# Designing a minibinder for aspartate 1-decarboxylase

The target, aspartate 1-decarboxylase: MTVLKSKLHNARVTHALKDYEGSVALSPELIKLGKFSMHEQVHLWNITQGTRLITYVMEYEGNEEGIICVNGAAAHKANPGDRIILATFAEINSQESKDWKPLIVIMNKNNTQKG

The 77-residue starting binder: HNYEGLTPNEQLEAELDEIMEVINDPIRKVVYGAAHELIAEFGASTEEQFEVYTIAYKIIRPLNKILDEVKEEILAQ

The two are predicted to dock like this:
């Protein structure tokens, strides 16, 4: 069965670049915080615009923390400053589902974990 | 947002968060709006677009941090 694995709730888009291949590039600490993996399918739910899209995770290679860069066709549905949810899903069996707890991270406006 | 049952300090924090959003939202809109207009005006390359949005981000992030620090100082009184 497919279940929620993890989400970063109330994150903020920092960059939107239409002329790149579709992805969402994240600072490494955000990937770690959400327990995401490189190339993992990720859902982007745009709270500001009321839209949803599916893309994949890439690592932002610069030094800035809190980067969320939406690339490619997805950038038509995301603007810098937009409030979003990044969500991932897992396939689990009936035994795993009995004790399954998704990771839910609530974010500050700086794309840090809310204390 | 449910204020029922909040302590006075929890209610103060909720009110400060509302005020901080009233300050932050227009600033974020102006800074990212200016970045978007510069990108469109100059026909910026993808690399230049990234740099312009990075500058905008570097303006917004420290301001948010200062506002958070002011909030915490008020709450600590």
């Amino acid at each position: 069965m497919t279940v929620l694995k993890s989400k970063l709730h109330n994150a903020r888009v920092t960059h939107a670049l239409k002329d790149y291949e579709g992805s969402v590039a994240l600072s490494p600490e955000l990937i770690k915080l959400g327990k995401f993996s490189m190339h993992e399918q990720v859902h982007l739910w745009n709270i500001t615009q009321g839209t949803r899209l599916i893309t994949y995770v890439m690592e932002y290679e610069g030094n800035e923390e809190g980067i969320i860069c939406v690339n490619g066709a997805a950038a038509h549905k995301a603007n810098p400053g937009d409030r979003i949810i990044l969500a991932t899903f897992a396939e689990i069996n009936s035994q795993e589902s009995k004790d399954w707890k998704p990771l839910i991270v609530i974010m500050n406006k700086n794309n840090t974990q809310k204390g | 947002h449910n204020y029922e049952g909040l302590t006075p300090n929890e209610q103060l924090e909720a009110e400060l968060d509302e005020i901080m959003e009233v300050i932050n939202d227009p600033i974020r809109k102006v800074v990212y709006g200016a970045a978007h207009e510069l990108i469109a005006e100059f026909g910026a390359s993808t690399e230049e677009q990234f740099e312009v949005y990075t500058i905008a981000y570097k303006i917004i992030r420290p301001l948010n941090k200062i506002l958070d620090e002011v909030k915490e100082e008020i709450l600590a009184q």

The target site combines strand residues, including Arg12, His15 and Leu17, with loops carrying Tyr60, Glu64, Pro80, Lys109 and Asn110. Two binder helices lie against it.

All structures and outcomes here are computed predictions, with no binding measured. Each candidate is built on and compared with the working design, the best so far.

## R28N/L38I

In binder helix 1, Arg28 sits near target Arg12, while Leu38 has no lasting target contact. What do asparagine and isoleucine do here?

The calculation favors this candidate, which becomes the working design. Neither new residue holds a contact, but binder Asp25 gains a salt bridge to target Arg12. Relief of charge repulsion is a plausible reason, though the replacements are not tested separately.

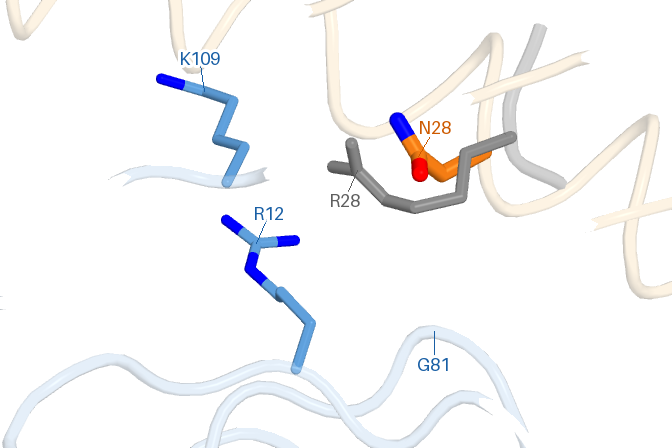
R28N near target Arg12, Gly81 and Lys109, with the old side chain gray, the new one orange and target residues blue. Each close-up shows one of several predicted models, with close polar atoms joined by dashes; the text goes by what most predictions agree on, which may be fewer bonds.

## M20L

Met20 in helix 1 grazes target Lys109. Does leucine make a difference?

Predicted binding is about the same, so Met20 stays. Leucine loses the faint contact, which probably contributes little.

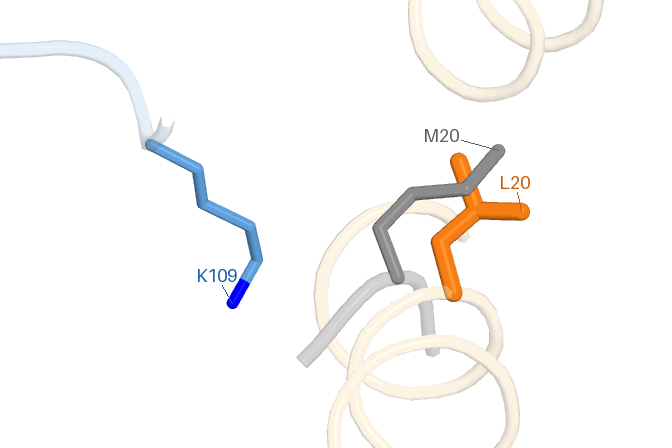
M20L beside target Lys109.

## N24S/K65D

Asn24 in helix 1 rests against target Lys109, and Lys65 in helix 2 brushes target Asn110. How do serine and aspartate compare?

The pair is predicted to bind better and is carried forward. Ser24 keeps the packing, while Asp65 hydrogen-bonds to target Asn110. A carboxylate suits that amide partner, but either replacement could be responsible.

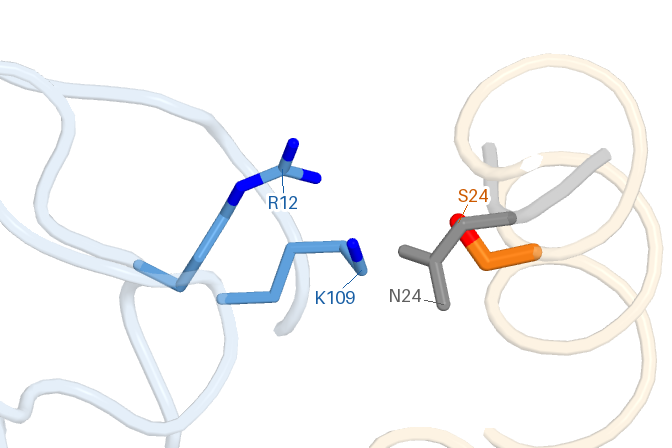
N24S with target Arg12 and Lys109.

## A40P/F50R

Ala40 in helix 1 has no steady partner, while Phe50 in helix 2 lies against target His15, Leu17 and Tyr60. What follows from proline and arginine?

This candidate is predicted to destabilize the complex and is dropped. Arg50 keeps only target Leu17, although binder Tyr53 and Thr54 gain packing with target Ala16 and Glu64, respectively. Proline lacks the backbone NH used in helical hydrogen bonds and may distort helix 1, but its effect is not isolated.

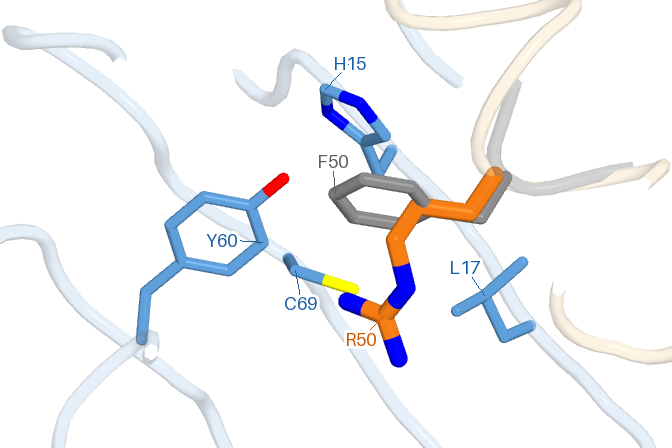
F50R among target His15, Leu17, Tyr60 and Cys69.

## Y32Q/T54Y

Tyr32 in helix 1 covers target Pro80 and Gly81, and Thr54 in helix 2 hydrogen-bonds to target His15. What if they become glutamine and tyrosine?

The candidate is predicted to bind far worse and is discarded. It cannot be placed reliably on the target, so its contacts are unknown. Lost aromatic packing, crowding at target His15, or both could explain this.

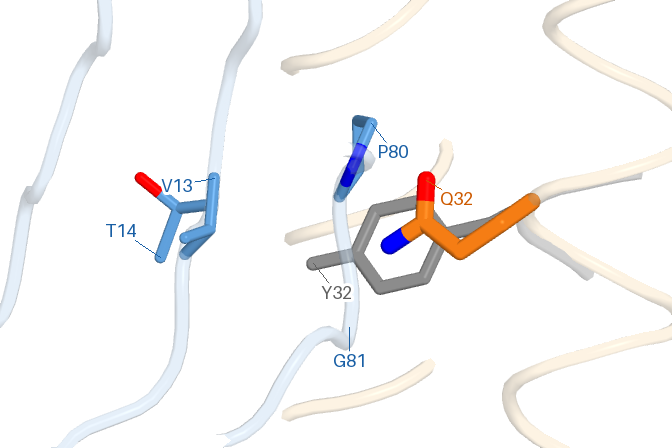
Y32Q with target Val13, Thr14, Pro80 and Gly81.

## H36K/F50R

His36 in helix 1 holds no target contact, and Phe50 still meets target His15, Leu17 and Tyr60. How do lysine and arginine fare together?

They are predicted to boost binding and join the working design. Lys36 hydrogen-bonds to target Asn79, while Arg50 lies along target Leu17 and hydrogen-bonds to target His15 and Tyr60. These polar links may outweigh the contacts lost from binder Thr46 to target Leu17 and from binder Arg61 to the target's Asn110 backbone. Proline now looks the likelier cause of the A40P/F50R result.

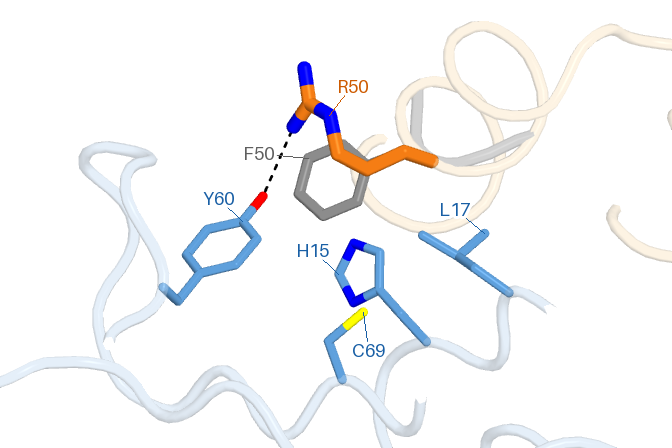
F50R beside target His15, Leu17, Tyr60 and Cys69.

## E21M/K36N

In helix 1, Glu21 forms salt bridges with target Arg12 and Arg83, and Lys36 bonds to target Asn79. What happens with methionine and asparagine?

The calculation finds little difference, and neither is kept. Met21 leans on target Arg83, while Asn36 has no partner. New contacts, from binder Tyr32 to target Thr14 and binder Thr46 to target Leu17, may offset the losses.

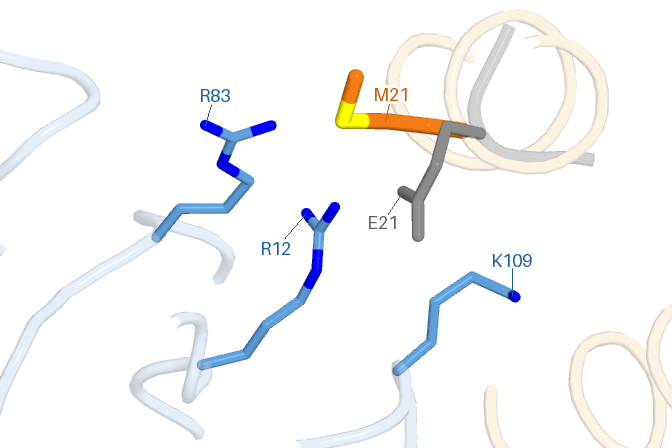
E21M with target Arg12, Arg83 and Lys109.

## E47F/R61H

In helix 2, Glu47 hydrogen-bonds to target Tyr20, and Arg61 meets target Asn110 through packing and a backbone hydrogen bond. Do phenylalanine and histidine suit these places?

Together they are predicted to diminish binding and are set aside. His61 preserves the contacts and binder Tyr53 reaches target Ala16, but Phe47 engages nothing. The lost hydrogen bond may matter, as may the lost charge at position 61.

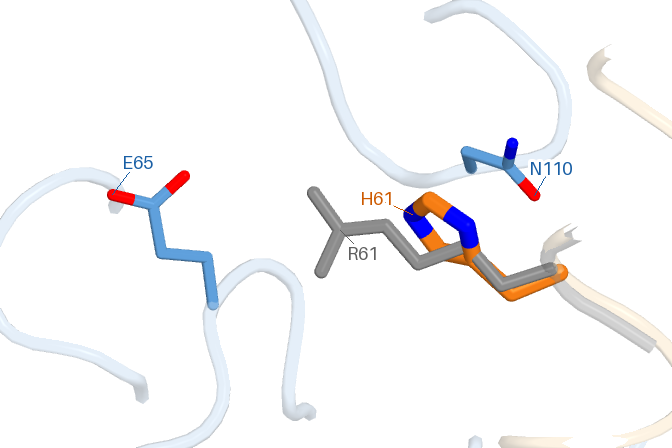
R61H near target Glu65 and Asn110.

## E21I/R61Q

Binder Glu21 pairs with target Arg12 and Arg83, while Arg61 contacts target Asn110. What do isoleucine and glutamine change?

Predicted binding holds level, and the working design stands. Ile21 touches target Arg83, and Gln61 retains arginine's contacts. Binder Ser24 and Asn28 pick up target Arg12, perhaps compensating for the salt bridges, while binder Tyr53 leaves target Leu17.

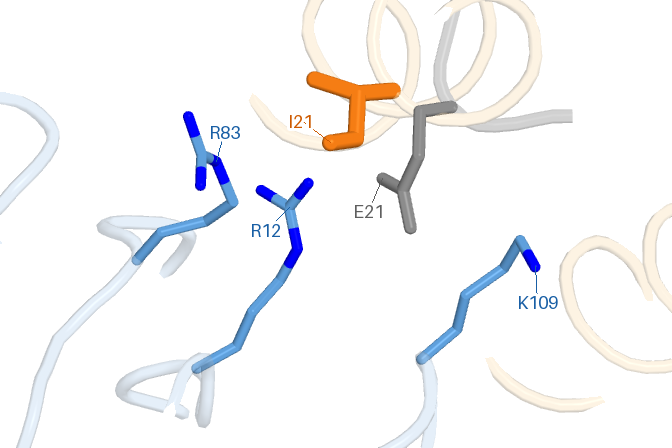
E21I with target Arg12, Arg83 and Lys109.

## E21D/N28Q

Binder Glu21 bridges target Arg12 and Arg83, and Asn28 only skims the former. What comes of shortening the acid and lengthening the amide?

The calculation has no clear preference, so neither is adopted. Asp21 switches its salt bridge to target Lys109, possibly an even trade, and Gln28 makes only glancing contacts.

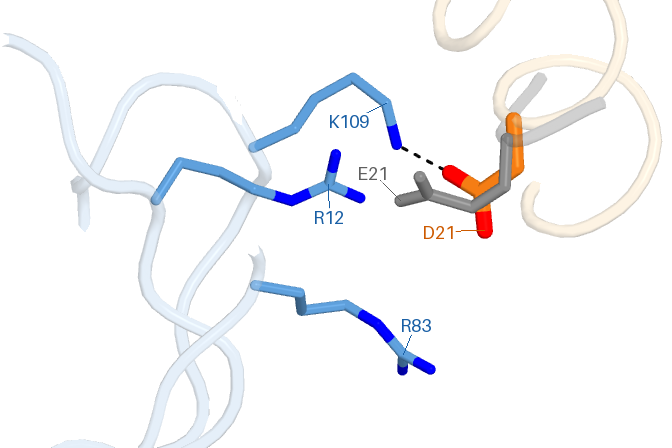
E21D near target Arg12, Arg83 and Lys109.

## P26V

Pro26 in helix 1 has no steady target contact. Does valine matter here?

It is predicted to stabilize the complex and is kept. Val26 has no partner either, but binder Asn28 now meets target Arg12, and binder Tyr32 packs against target Thr14 and bonds to its backbone. Binder Glu21 loses its bridge to target Arg12. Removing proline probably regularizes the helix, repositioning its neighbors.

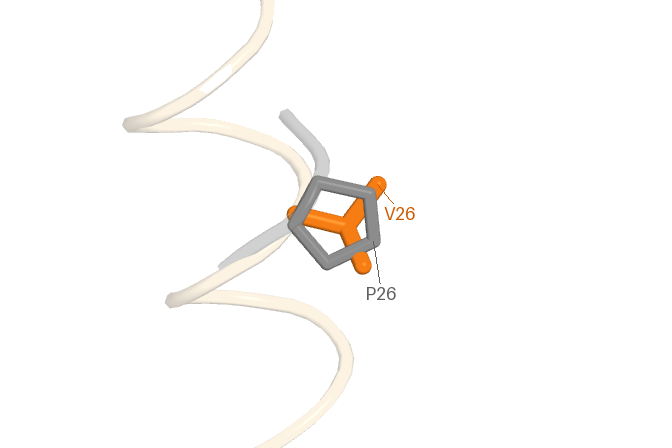
P26V, with no target residue close enough to draw.

## V31R

Val31 in helix 1 also lacks a target partner. What does arginine do in its place?

The calculation disfavors it, so Val31 remains. Arg31 makes no lasting contact, and the contacts do not explain the result.

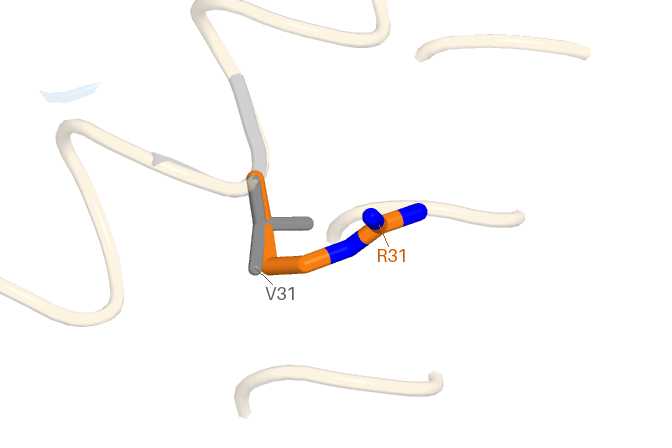
V31R, with no target residue in range.

## R50F

Binder Arg50 rests on target Leu17 and hydrogen-bonds to target Tyr60. What if phenylalanine returns?

Predicted binding barely moves, and Arg50 stays. The ring packs against target His15, Leu17 and Tyr60, while other helix 2 contacts rearrange. Aromatic packing apparently serves about as well as arginine's mixed contacts.

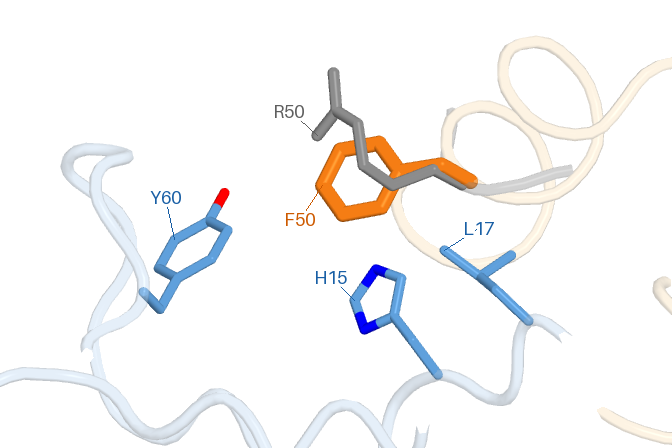
R50F with target His15, Leu17 and Tyr60.

## E13S

Glu13 in helix 1 does not engage the target. How does serine fare?

The candidate is neutral in the calculation and is not retained. Ser13 is also unengaged, suggesting that this position contributes little.

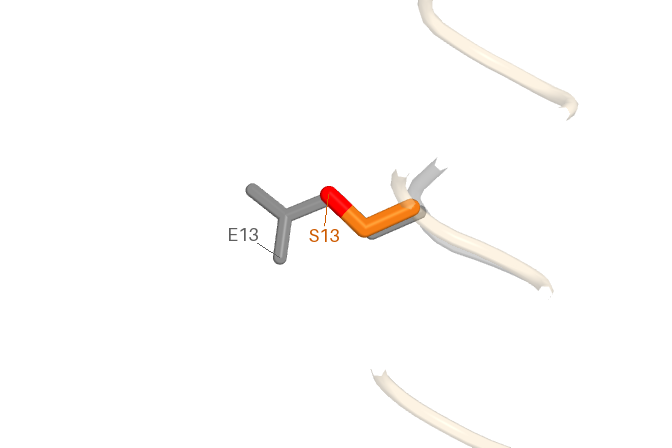
E13S, with no target residue nearby.

## R50K/K58R

In helix 2, Arg50 contacts target Leu17 and Tyr60, and Lys58 packs and pairs with target Glu64. What does exchanging these basic residues do?

Binding is predicted to be similar, leaving the working design unchanged. Lys50 lies against target Leu17 and Tyr60 and bonds to the backbone of target Glu61, while Arg58 keeps the salt bridge. Both places seem to accept either long, positive side chain.

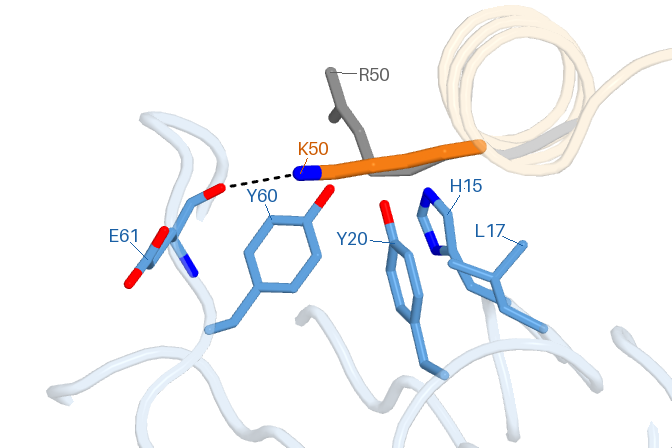
R50K among target His15, Leu17, Tyr20, Tyr60 and Glu61.

## K36D/D65K

Binder Lys36 and Asp65 hydrogen-bond to target Asn79 and Asn110, respectively. What results from reversing both charges?

The calculation rates the candidate about even, and it is not carried forward. Asp36 loses contact and Lys65 merely brushes target Asn110, so neither hydrogen bond appears essential.

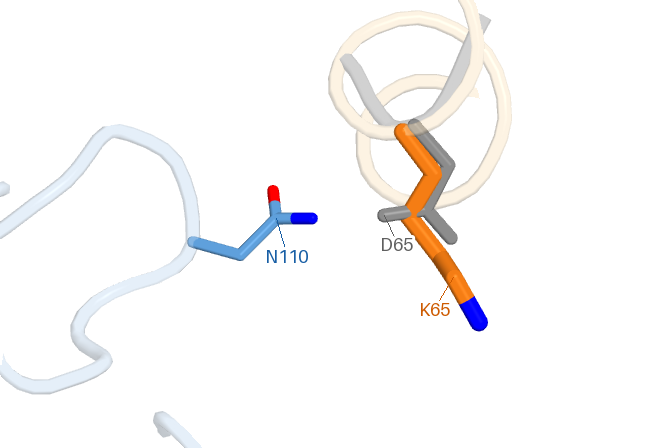
D65K beside target Asn110.

## What the target wants

The best design carries N24S/P26V/R28N/H36K/L38I/F50R/K65D and is predicted to bind far better than the start.

Its sequence: HNYEGLTPNEQLEAELDEIMEVISDVINKVVYGAAKEIIAEFGASTEEQREVYTIAYKIIRPLNDILDEVKEEILAQ

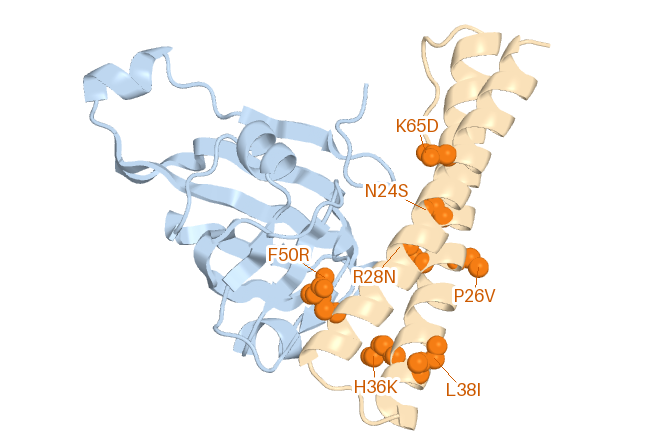
The final complex, with the target pale blue, the binder pale orange and side chains that differ from the start as orange spheres.

The predictions favor a binder with aromatic packing at its center: Tyr32 on target Thr14, Pro80 and Gly81, Tyr53 on target His15, Leu17 and Pro80, and Tyr57 on target Thr14, Gly66 and Ile67. Small, polar Thr54 bonds to target His15. Of these, only Tyr32 and Thr54 are tested, and only together.

Near target Arg12 and Arg83, the favored design has acidic Glu21 and Asp25 and a neutral residue at 28, although position 21 tolerates hydrophobic replacements in the pairs tried. Binder position 50 accepts phenylalanine, arginine or lysine against target Leu17, and a positive residue at 58 complements target Glu64. Binder Asn64 and Asp68 add polar links to target Asn110 and Lys109, while the hydrogen bonds from positions 36 and 65 seem optional.

The predictions argue against proline within helix 1, arginine at 31 and probably at 28, the E47F/R61H pair and, most strongly, Y32Q/T54Y.